# Shaping a nanobody against a PqqD family protein

The target was a PqqD family protein from Bacilli.

Target sequence: MVRKVKRELKIINQDDGAMVLDKSRGIYFQVNAAGVIMLEGLSRGMTMDELVKKLENTFSIDYAQAKTDVNEFIDLLKEMELA

Starting nanobody, numbered sequentially like the target: QVQLVESGGGLVQAGGSLRLSCAASGSIFSIRSMGWYRQAPGKQRELVAVISSVGVREYADSVEGRSTISSDNAKNTVYLQLSSLKPEDTAVYYCNAEVRLSPDSKDTTNYWGQGTQVTVSS

Here is the predicted structure of the unmutated complex.
Amino acid sequence: MVRKVKRELKIINQDDGAMVLDKSRGIYFQVNAAGVIMLEGLSRGMTMDELVKKLENTFSIDYAQAKTDVNEFIDLLKEMELA
Amino acid sequence: QVQLVESGGGLVQAGGSLRLSCAASGSIFSIRSMGWYRQAPGKQRELVAVISSVGVREYADSVEGRSTISSDNAKNTVYLQLSSLKPEDTAVYYCNAEVRLSPDSKDTTNYWGQGTQVTVSS
């Protein structure tokens, strides 16, 4: 059986976010607290609407800002080939 | 229509530090990301660090623990702090910005600076 993705990602929590290792490309990423929430939510299968609501509640920001942040984060993950 | 101006390069001894700056100017609606790439003689240009508008920072493993990228969004400026410099860090460092030119499109255009030389002597 051929798996879709063979990328090895390792997430290391930090005080203000997380470090994500992509060993296949020899790079790593640092994300802030909002980024950790979005990464963990996506890994658990949360929908965009659920992510938006979680950001609104966690950071006390309005819907428009939360939606923008979620969309930008997801677009960034796709460009970096992580989602 | 967009210009990137790098500064902060130069000659430094191994173990030293440098801070690179890059400012973007021109017809910019928004900046999706800004960052730094480097190219040593005879080698391909490689990523050093990039920071996105949502605060994600991407680094090459080769600078792990020795580099920090930050931004001043009000000035459309990105900074790269390099520490514990090694001779293999010697390269021309190029600023890159991924720019949206219009609110009506998600399309981005990449702009490059002319490069700043960093030379690390032993």

All structures and outcomes here are computed predictions, and none was measured.

## Candidate 1

The first swap, in the binder's CDR2, was serine 52 to tryptophan. The serine had rested against the target's helical Leu76. The sequence containing tryptophan was predicted to bind far more tightly and became the incumbent. Trp52 kept Leu76 and reached Met80, probably burying more hydrophobic surface, although the binder's Arg32 lost its salt bridge to the target's Glu72.

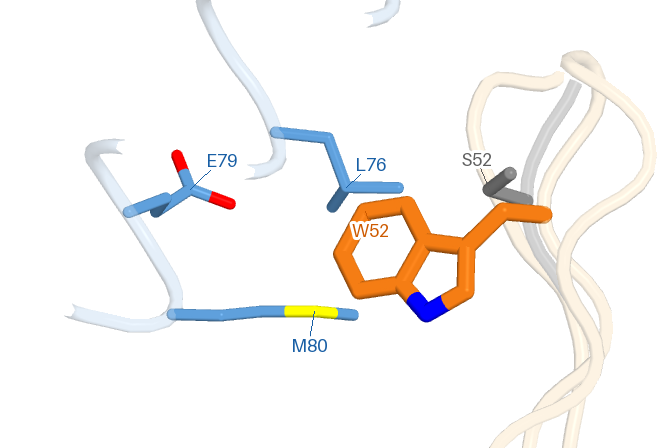
Serine 52 to tryptophan near Leu76, Glu79 and Met80, with the old side chain gray, the new one orange and target residues blue. These views use one predicted model apiece and draw its polar contacts as dashes; the discussion ignores those that don't recur across predictions.

## Candidate 2

Next came tyrosine 59 to phenylalanine, also in CDR2. The tyrosine had made a backbone hydrogen bond with the target's strand at Tyr28 and packed against Tyr28 and Gln30. The swap likely left complex formation unaffected, so the incumbent stayed. Phe59 gave up packing on Tyr28 but kept the backbone bond and Gln30, suggesting the hydroxyl was dispensable.

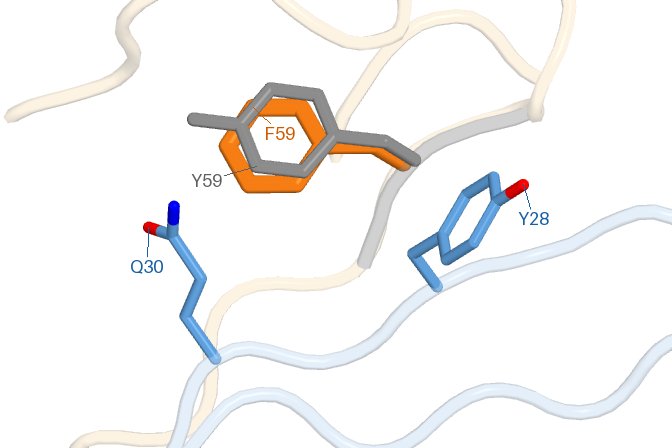
Tyrosine 59 to phenylalanine beside the target's Tyr28 and Gln30.

## Candidate 3

This candidate changed tyrosine 59 to glutamate, removing the ring that lay against the target's Tyr28 and Gln30. The complex was expected to form less readily, and the swap was dropped. Glu59 held no steady contact, even through its backbone, and the binder's Trp52 slipped off Met80. A charged side chain may have suited this strand pairing poorly.

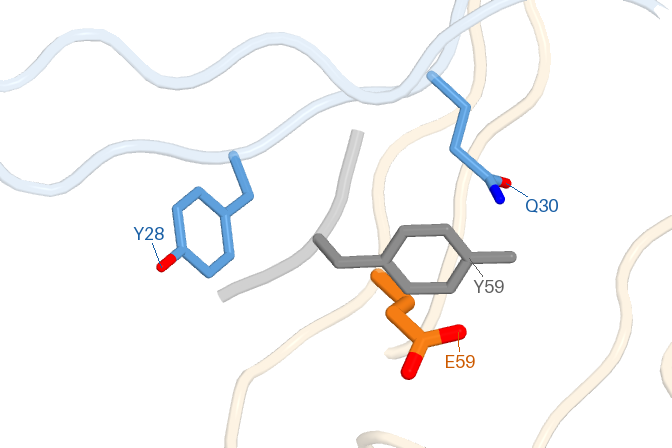
Tyrosine 59 to glutamate beside the target's Tyr28 and Gln30.

## Candidate 4

Arginine 32 to tyrosine, in CDR1, came with arginine 100 to glutamine, in CDR3. The arginines had formed salt bridges with the target's Glu79 and Glu72, respectively. In the prediction, this form performed far worse than the incumbent. No reliable pose emerged. Removing positive charge opposite an acidic helix was a plausible cause, though the swaps could not be judged separately.

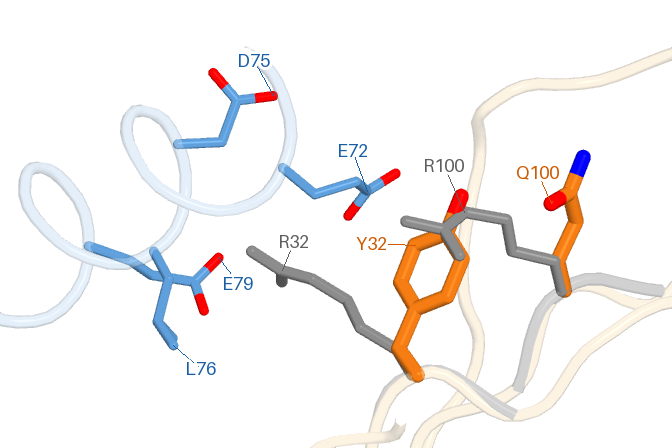
Arginine 32 to tyrosine and arginine 100 to glutamine, laid onto the earlier pose near the target's Glu72, Asp75, Leu76 and Glu79.

## Candidate 5

Here arginine 32 to tyrosine was paired with glycine 55 to methionine in CDR2. The arginine had bridged to the target's Glu79, while the glycine had grazed Gln30, Val31 and Asn32. This sequence was predicted to bind far more loosely and was discarded. Tyr32 merely packed against Glu79. Met55 made a backbone bond to Asn32 and touched Asn32, Glu72 and Phe73, while the binder's Val54 and Arg100 lost Glu72. Lost charge, added bulk or both could have been responsible.

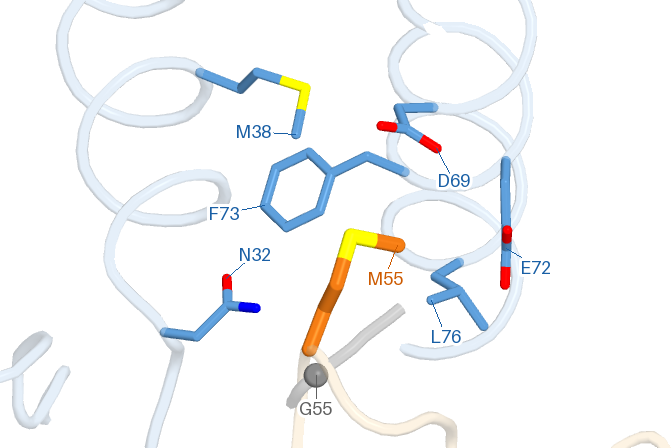
Glycine 55 to methionine among the target's Asn32, Met38, Asp69, Glu72, Phe73 and Leu76.

## Candidate 6

Glutamate 98 to alanine removed a CDR3 negative charge close to the target's Glu79. It likely made no difference to complex formation and was not retained. Ala98 had no lasting contact with the target, so any repulsion it relieved was probably minor.

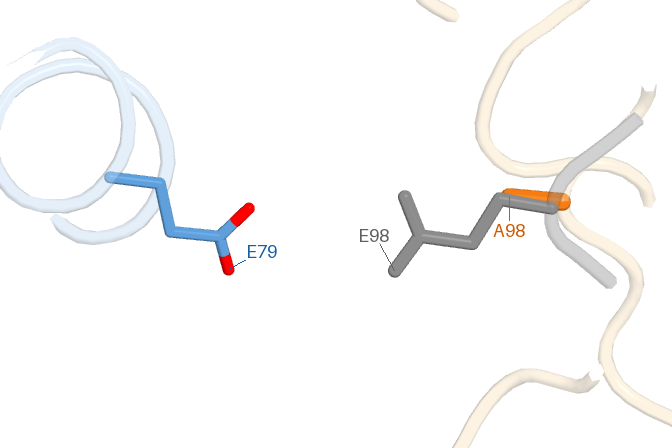
Glutamate 98 to alanine near the target's Glu79.

## Candidate 7

Arginine 32 to glycine removed the side chain that bridged to the target's Glu79. The complex was expected to form far less readily, leaving the incumbent in place. The binder could not be positioned with confidence. This swap isolated Arg32 and suggested that its long, positive side chain anchored the binder to the acidic helix, although glycine might also have loosened CDR1.

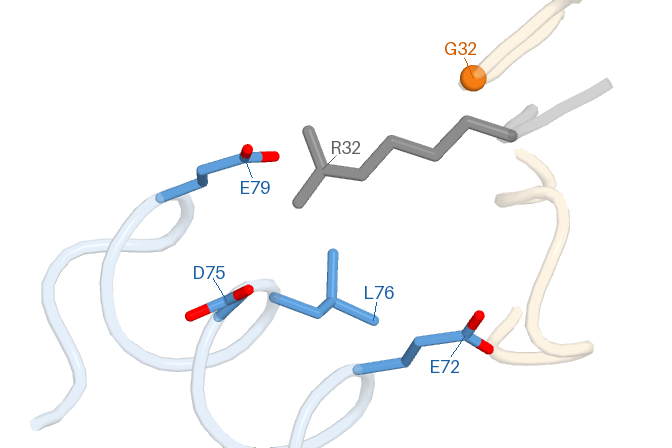
Arginine 32 to glycine near the target's Glu72, Asp75, Leu76 and Glu79.

## Candidate 8

Two CDR2 swaps followed, valine 54 to isoleucine and tyrosine 59 to asparagine. The valine had touched the target's Glu72, and the tyrosine Tyr28 and Gln30. The modelled performance was on a par with the incumbent, which stayed. Ile54 additionally reached Phe73 and Leu76. Asn59 kept the backbone bond and packing with Tyr28 and hydrogen-bonded to Gln30. A ring therefore seemed optional at 59, though a gain at one position could have masked a loss at the other.

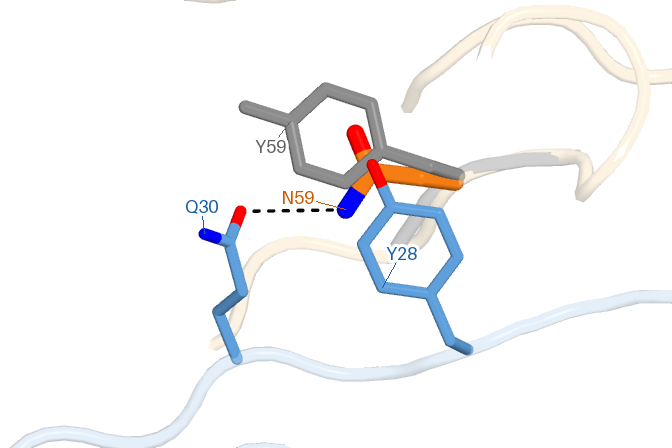
Tyrosine 59 to asparagine beside the target's Tyr28 and Gln30.

## Candidate 9

The swap was arginine 57 to glutamine, at a CDR2 position whose backbone hydrogen-bonded with the target's Gln30. The resulting sequence was predicted to bind about as tightly and was not adopted. Gln57 made the same bond, which suggested that the main chain mattered here more than the charge.

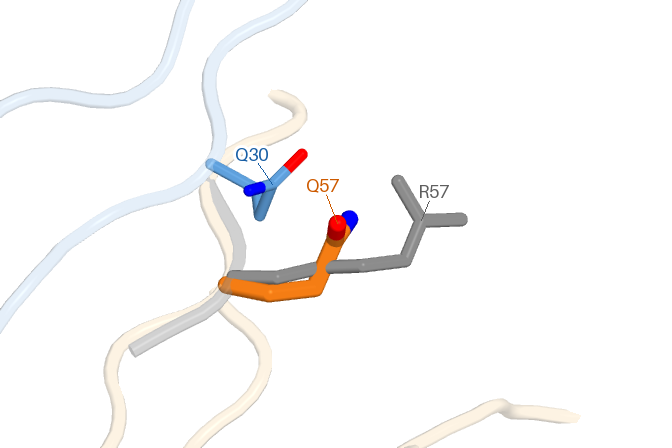
Arginine 57 to glutamine beside the target's Gln30.

## Candidate 10

Valine 54 to isoleucine returned with glutamate 58 to methionine in CDR2. The valine had lain against the target's Glu72, and the glutamate against Phe29. Together they likely favored complex formation, and this candidate became the incumbent. Ile54 added Phe73 and Met58 added Met80, although the binder's Val56 left Phe29 and its Asp61 left Ile27. More hydrophobic coverage plausibly helped, but neither swap was tested alone.

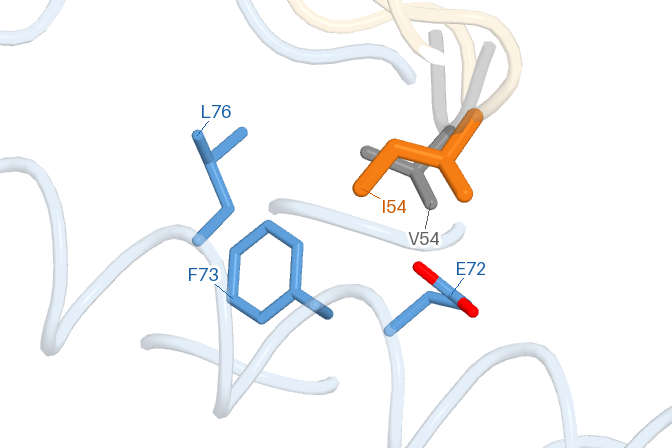
Valine 54 to isoleucine near the target's Glu72, Phe73 and Leu76.

## Candidate 11

Tryptophan 52 to valine replaced the ring spanning the target's Leu76 and Met80. The complex was expected to form far less readily, so tryptophan stayed. Like the original serine, Val52 touched only Leu76, and the binder's Val56 lost Phe73. Hydrophobicity apparently was not enough without the size to reach Met80.

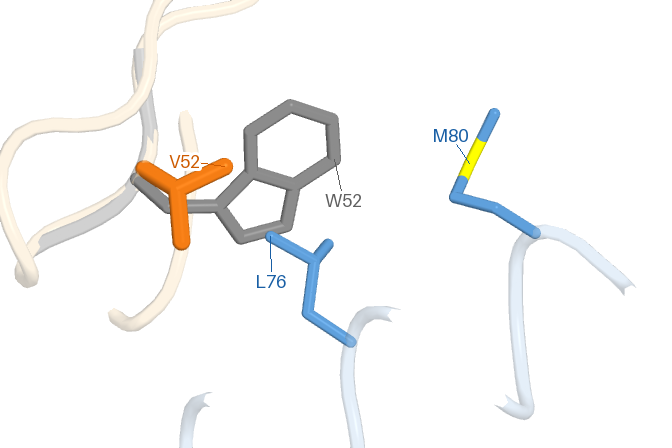
Tryptophan 52 to valine against the target's Leu76 and Met80.

## Candidate 12

Glycine 55 to aspartate came with tyrosine 59 to phenylalanine. The glycine had brushed the target's Gln30 and Asn32, while the tyrosine had packed and backbone-bonded with Tyr28. This form was computed to perform better than the incumbent and replaced it. Phe59 kept Tyr28 and added Gln30, while Asp55 only skimmed Gln30, Val31 and Asn32. These small changes did not clearly explain the gain. Phe59 had been neutral in an earlier background, which hinted at a role for Asp55 without proving it.

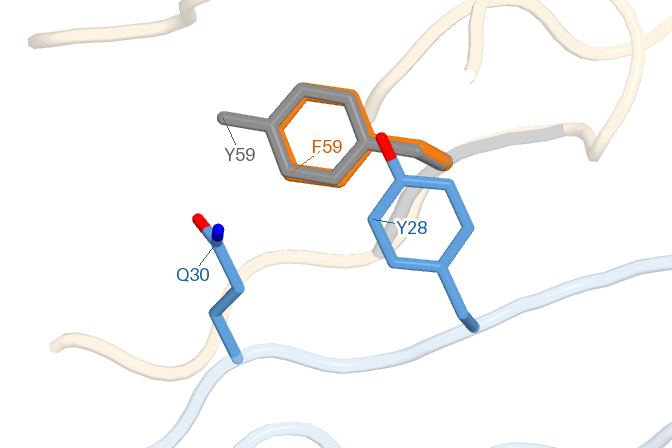
Tyrosine 59 to phenylalanine next to the target's Tyr28 and Gln30.

## Candidate 13

Aspartate 55 to tyrosine was combined with methionine 58 to isoleucine. The aspartate had lightly touched the target's Gln30, Val31 and Asn32, and the methionine had covered Ile27, Phe29 and Met80. The sequence was predicted to bind far more loosely and was set aside. Tyr55 hydrogen-bonded to Asp69 and the Asn32 backbone and packed against Ala34, Met38, Asp69 and Phe73. Meanwhile, the binder's Ile58 lost Ile27, Ile54 left Glu72 and Phe73, and Arg100 left Glu72. The ring may have displaced the loop, though either swap could have contributed.

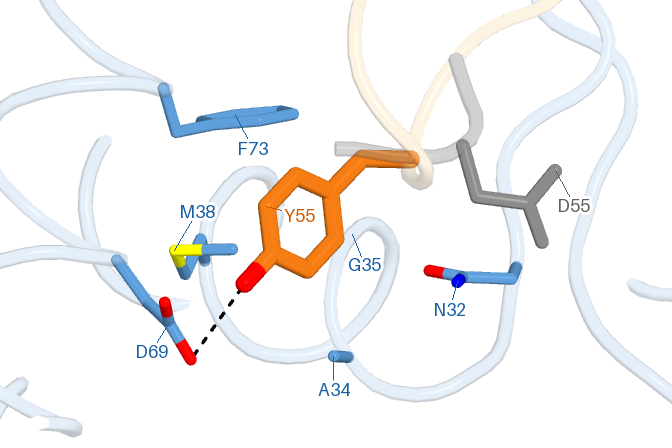
Aspartate 55 to tyrosine among the target's Asn32, Ala34, Gly35, Met38, Asp69 and Phe73.

## Candidate 14

This candidate carried aspartate 55 to lysine and arginine 100 to serine. The aspartate had sat loosely by the target's Gln30, Val31 and Asn32, and the arginine had bridged to Glu72. The pair likely disfavored complex formation and was not kept. Lys55 made only glancing contact, Ser100 made none steadily, and the binder's Arg32 also lost Glu72. Either the charge reversal or the lost bridges might have been the cost.

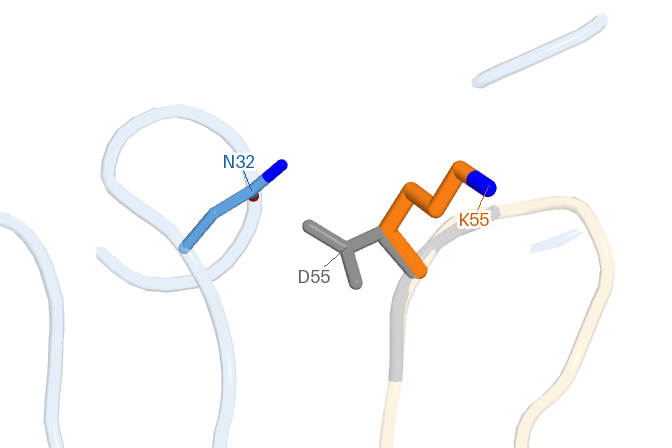
Aspartate 55 to lysine near the target's Asn32.

## Candidate 15

Arginine 32 to threonine accompanied isoleucine 54 to tyrosine. The arginine had bridged to the target's Glu72 and Glu79, and the isoleucine had packed against Glu72 and Phe73. The complex was expected to form far less readily, and the incumbent stood. Thr32 scarcely reached Glu79, Tyr54 lost Phe73, and the binder's Arg100 lost its bridge. This fitted the earlier replacements of Arg32, leaving the tyrosine's share unknown.

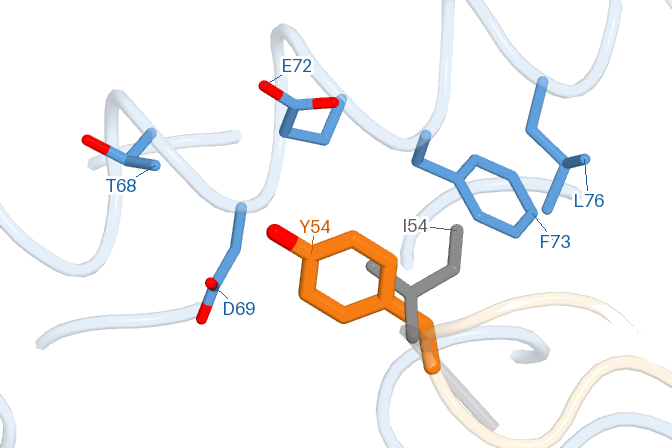
Isoleucine 54 to tyrosine near the target's Thr68, Asp69, Glu72, Phe73 and Leu76.

## Candidate 16

Aspartate 55 to tyrosine was now made alone, at the position skimming the target's Gln30, Val31 and Asn32. The modelled form performed far worse than the incumbent and was dropped. Tyr55 again bonded to Asn32 and Asp69 and reached Ala34, Met38 and Phe73, while the binder's Ile54 lost Glu72 and Phe73 and Arg32 lost Glu72. The ring seemed to gain its contacts at the expense of more useful ones.

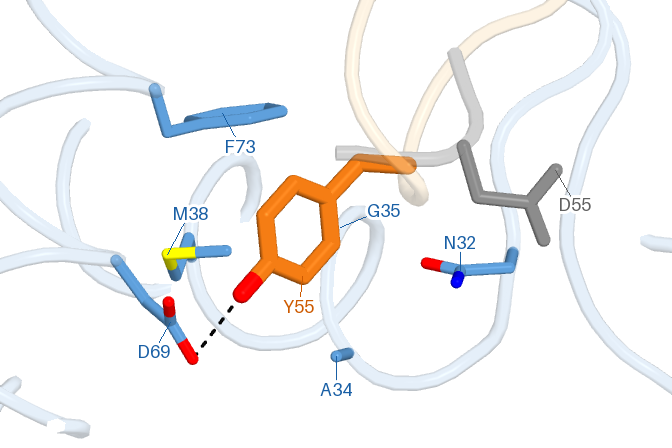
Aspartate 55 to tyrosine beside the target's Asn32, Ala34, Gly35, Met38, Asp69 and Phe73.

## Candidate 17

Aspartate 55 to phenylalanine put a ring without a hydroxyl at the same lightly touching position by the target's Asn32. This sequence was predicted to bind far more loosely, so aspartate stayed. Phe55 settled much as tyrosine had, without the Asp69 hydrogen bond, and the binder's Ile54 and Arg32 suffered the same losses. That pointed to bulk as the likely problem.

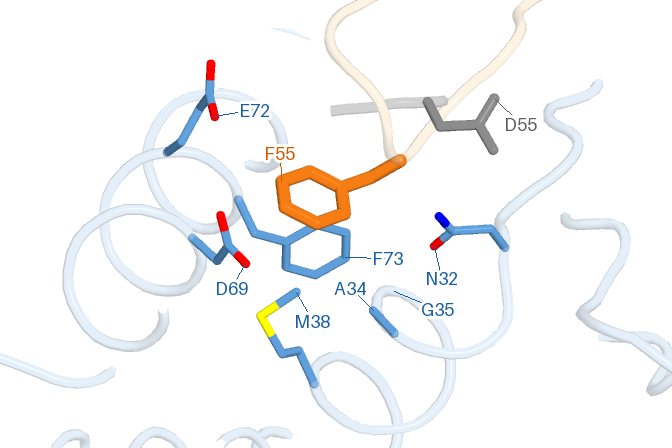
Aspartate 55 to phenylalanine among the target's Asn32, Ala34, Gly35, Met38, Asp69, Glu72 and Phe73.

## Candidate 18

Arginine 100 to tyrosine replaced the CDR3 partner of the target's Glu72. It likely left complex formation unaffected, and the incumbent remained. Tyr100 only grazed Glu72, and the binder's Arg32 lost that glutamate too. Salt bridges to Glu72 thus appeared dispensable, making Glu79 the likelier source of Arg32's importance.

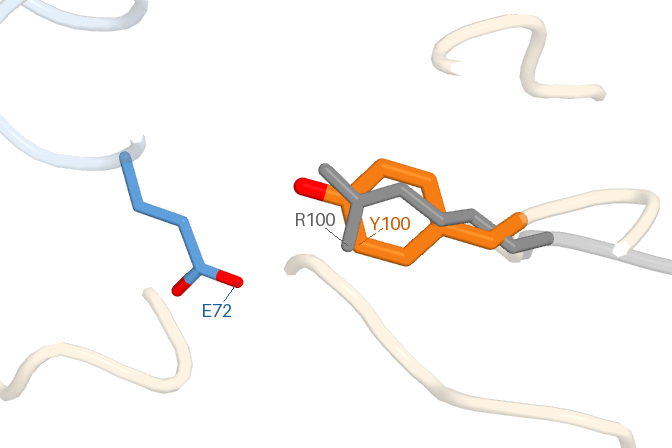
Arginine 100 to tyrosine near the target's Glu72.

## Candidate 19

Valine 56 to phenylalanine was paired with arginine 57 to tryptophan in CDR2. The valine had nestled among the target's Val31, Phe73 and Leu76, and the arginine had backbone-bonded with Gln30. The complex was expected to form far less readily, and neither swap was kept. Phe56 added Phe29, while Trp57 kept the bond and packed against Gln30 and Val31. The contacts did not explain the loss, though crowding by either ring was possible.

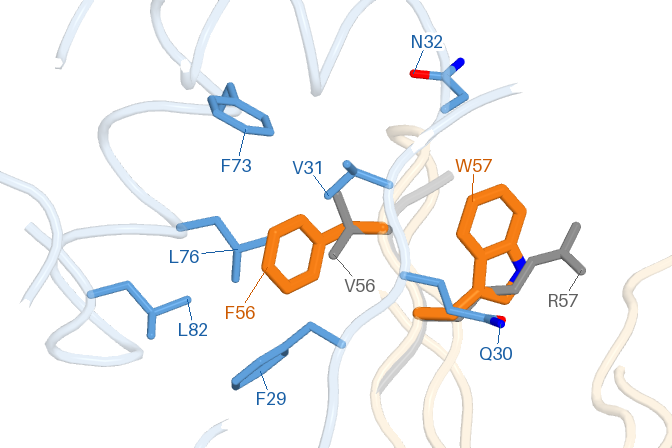
Valine 56 to phenylalanine and arginine 57 to tryptophan near the target's Phe29, Gln30, Val31, Asn32, Phe73, Leu76 and Leu82.

## The resulting design

Candidate 12 was the best overall, carrying Trp52, Ile54, Asp55, Met58 and Phe59. It had a confidently modelled interface and was predicted to bind far better than the starting nanobody.

Final sequence: QVQLVESGGGLVQAGGSLRLSCAASGSIFSIRSMGWYRQAPGKQRELVAVIWSIDVRMFADSVEGRSTISSDNAKNTVYLQLSSLKPEDTAVYYCNAEVRLSPDSKDTTNYWGQGTQVTVSS

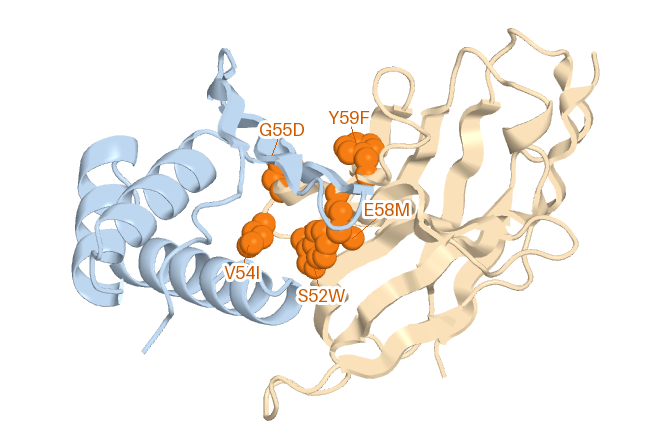
The final complex, with the target pale blue, the binder pale orange and side chains that differ from the start shown as orange spheres.

## What this target wants from a binder

The predictions favored hydrophobic CDR2 side chains over the patch where the target's strand met its helix. The clearest preference was for a large residue at binder position 52, with tryptophan spanning Leu76 and Met80. Around it, the best design placed Ile54 against Glu72 and Phe73, Val56 among Val31, Phe73 and Leu76, and Met58 over Ile27, Phe29 and Met80.

Along the strand, the models favored preserving backbone bonds from binder positions 57, 59 and 61 to the target's Gln30, Tyr28 and Gly26. Position 57 accepted arginine or glutamine, and 59 accepted tyrosine, phenylalanine and possibly asparagine. At the acidic helix, they favored keeping the binder's Arg32 opposite Glu79, whereas its Glu98 and Arg100 could each be replaced.

The predictions argued against replacing Arg32, shrinking Trp52, putting glutamate at 59 or adding rings at both 56 and 57. They also favored a small residue such as aspartate at 55, where aromatic side chains touched more of the target yet were predicted to bind far worse.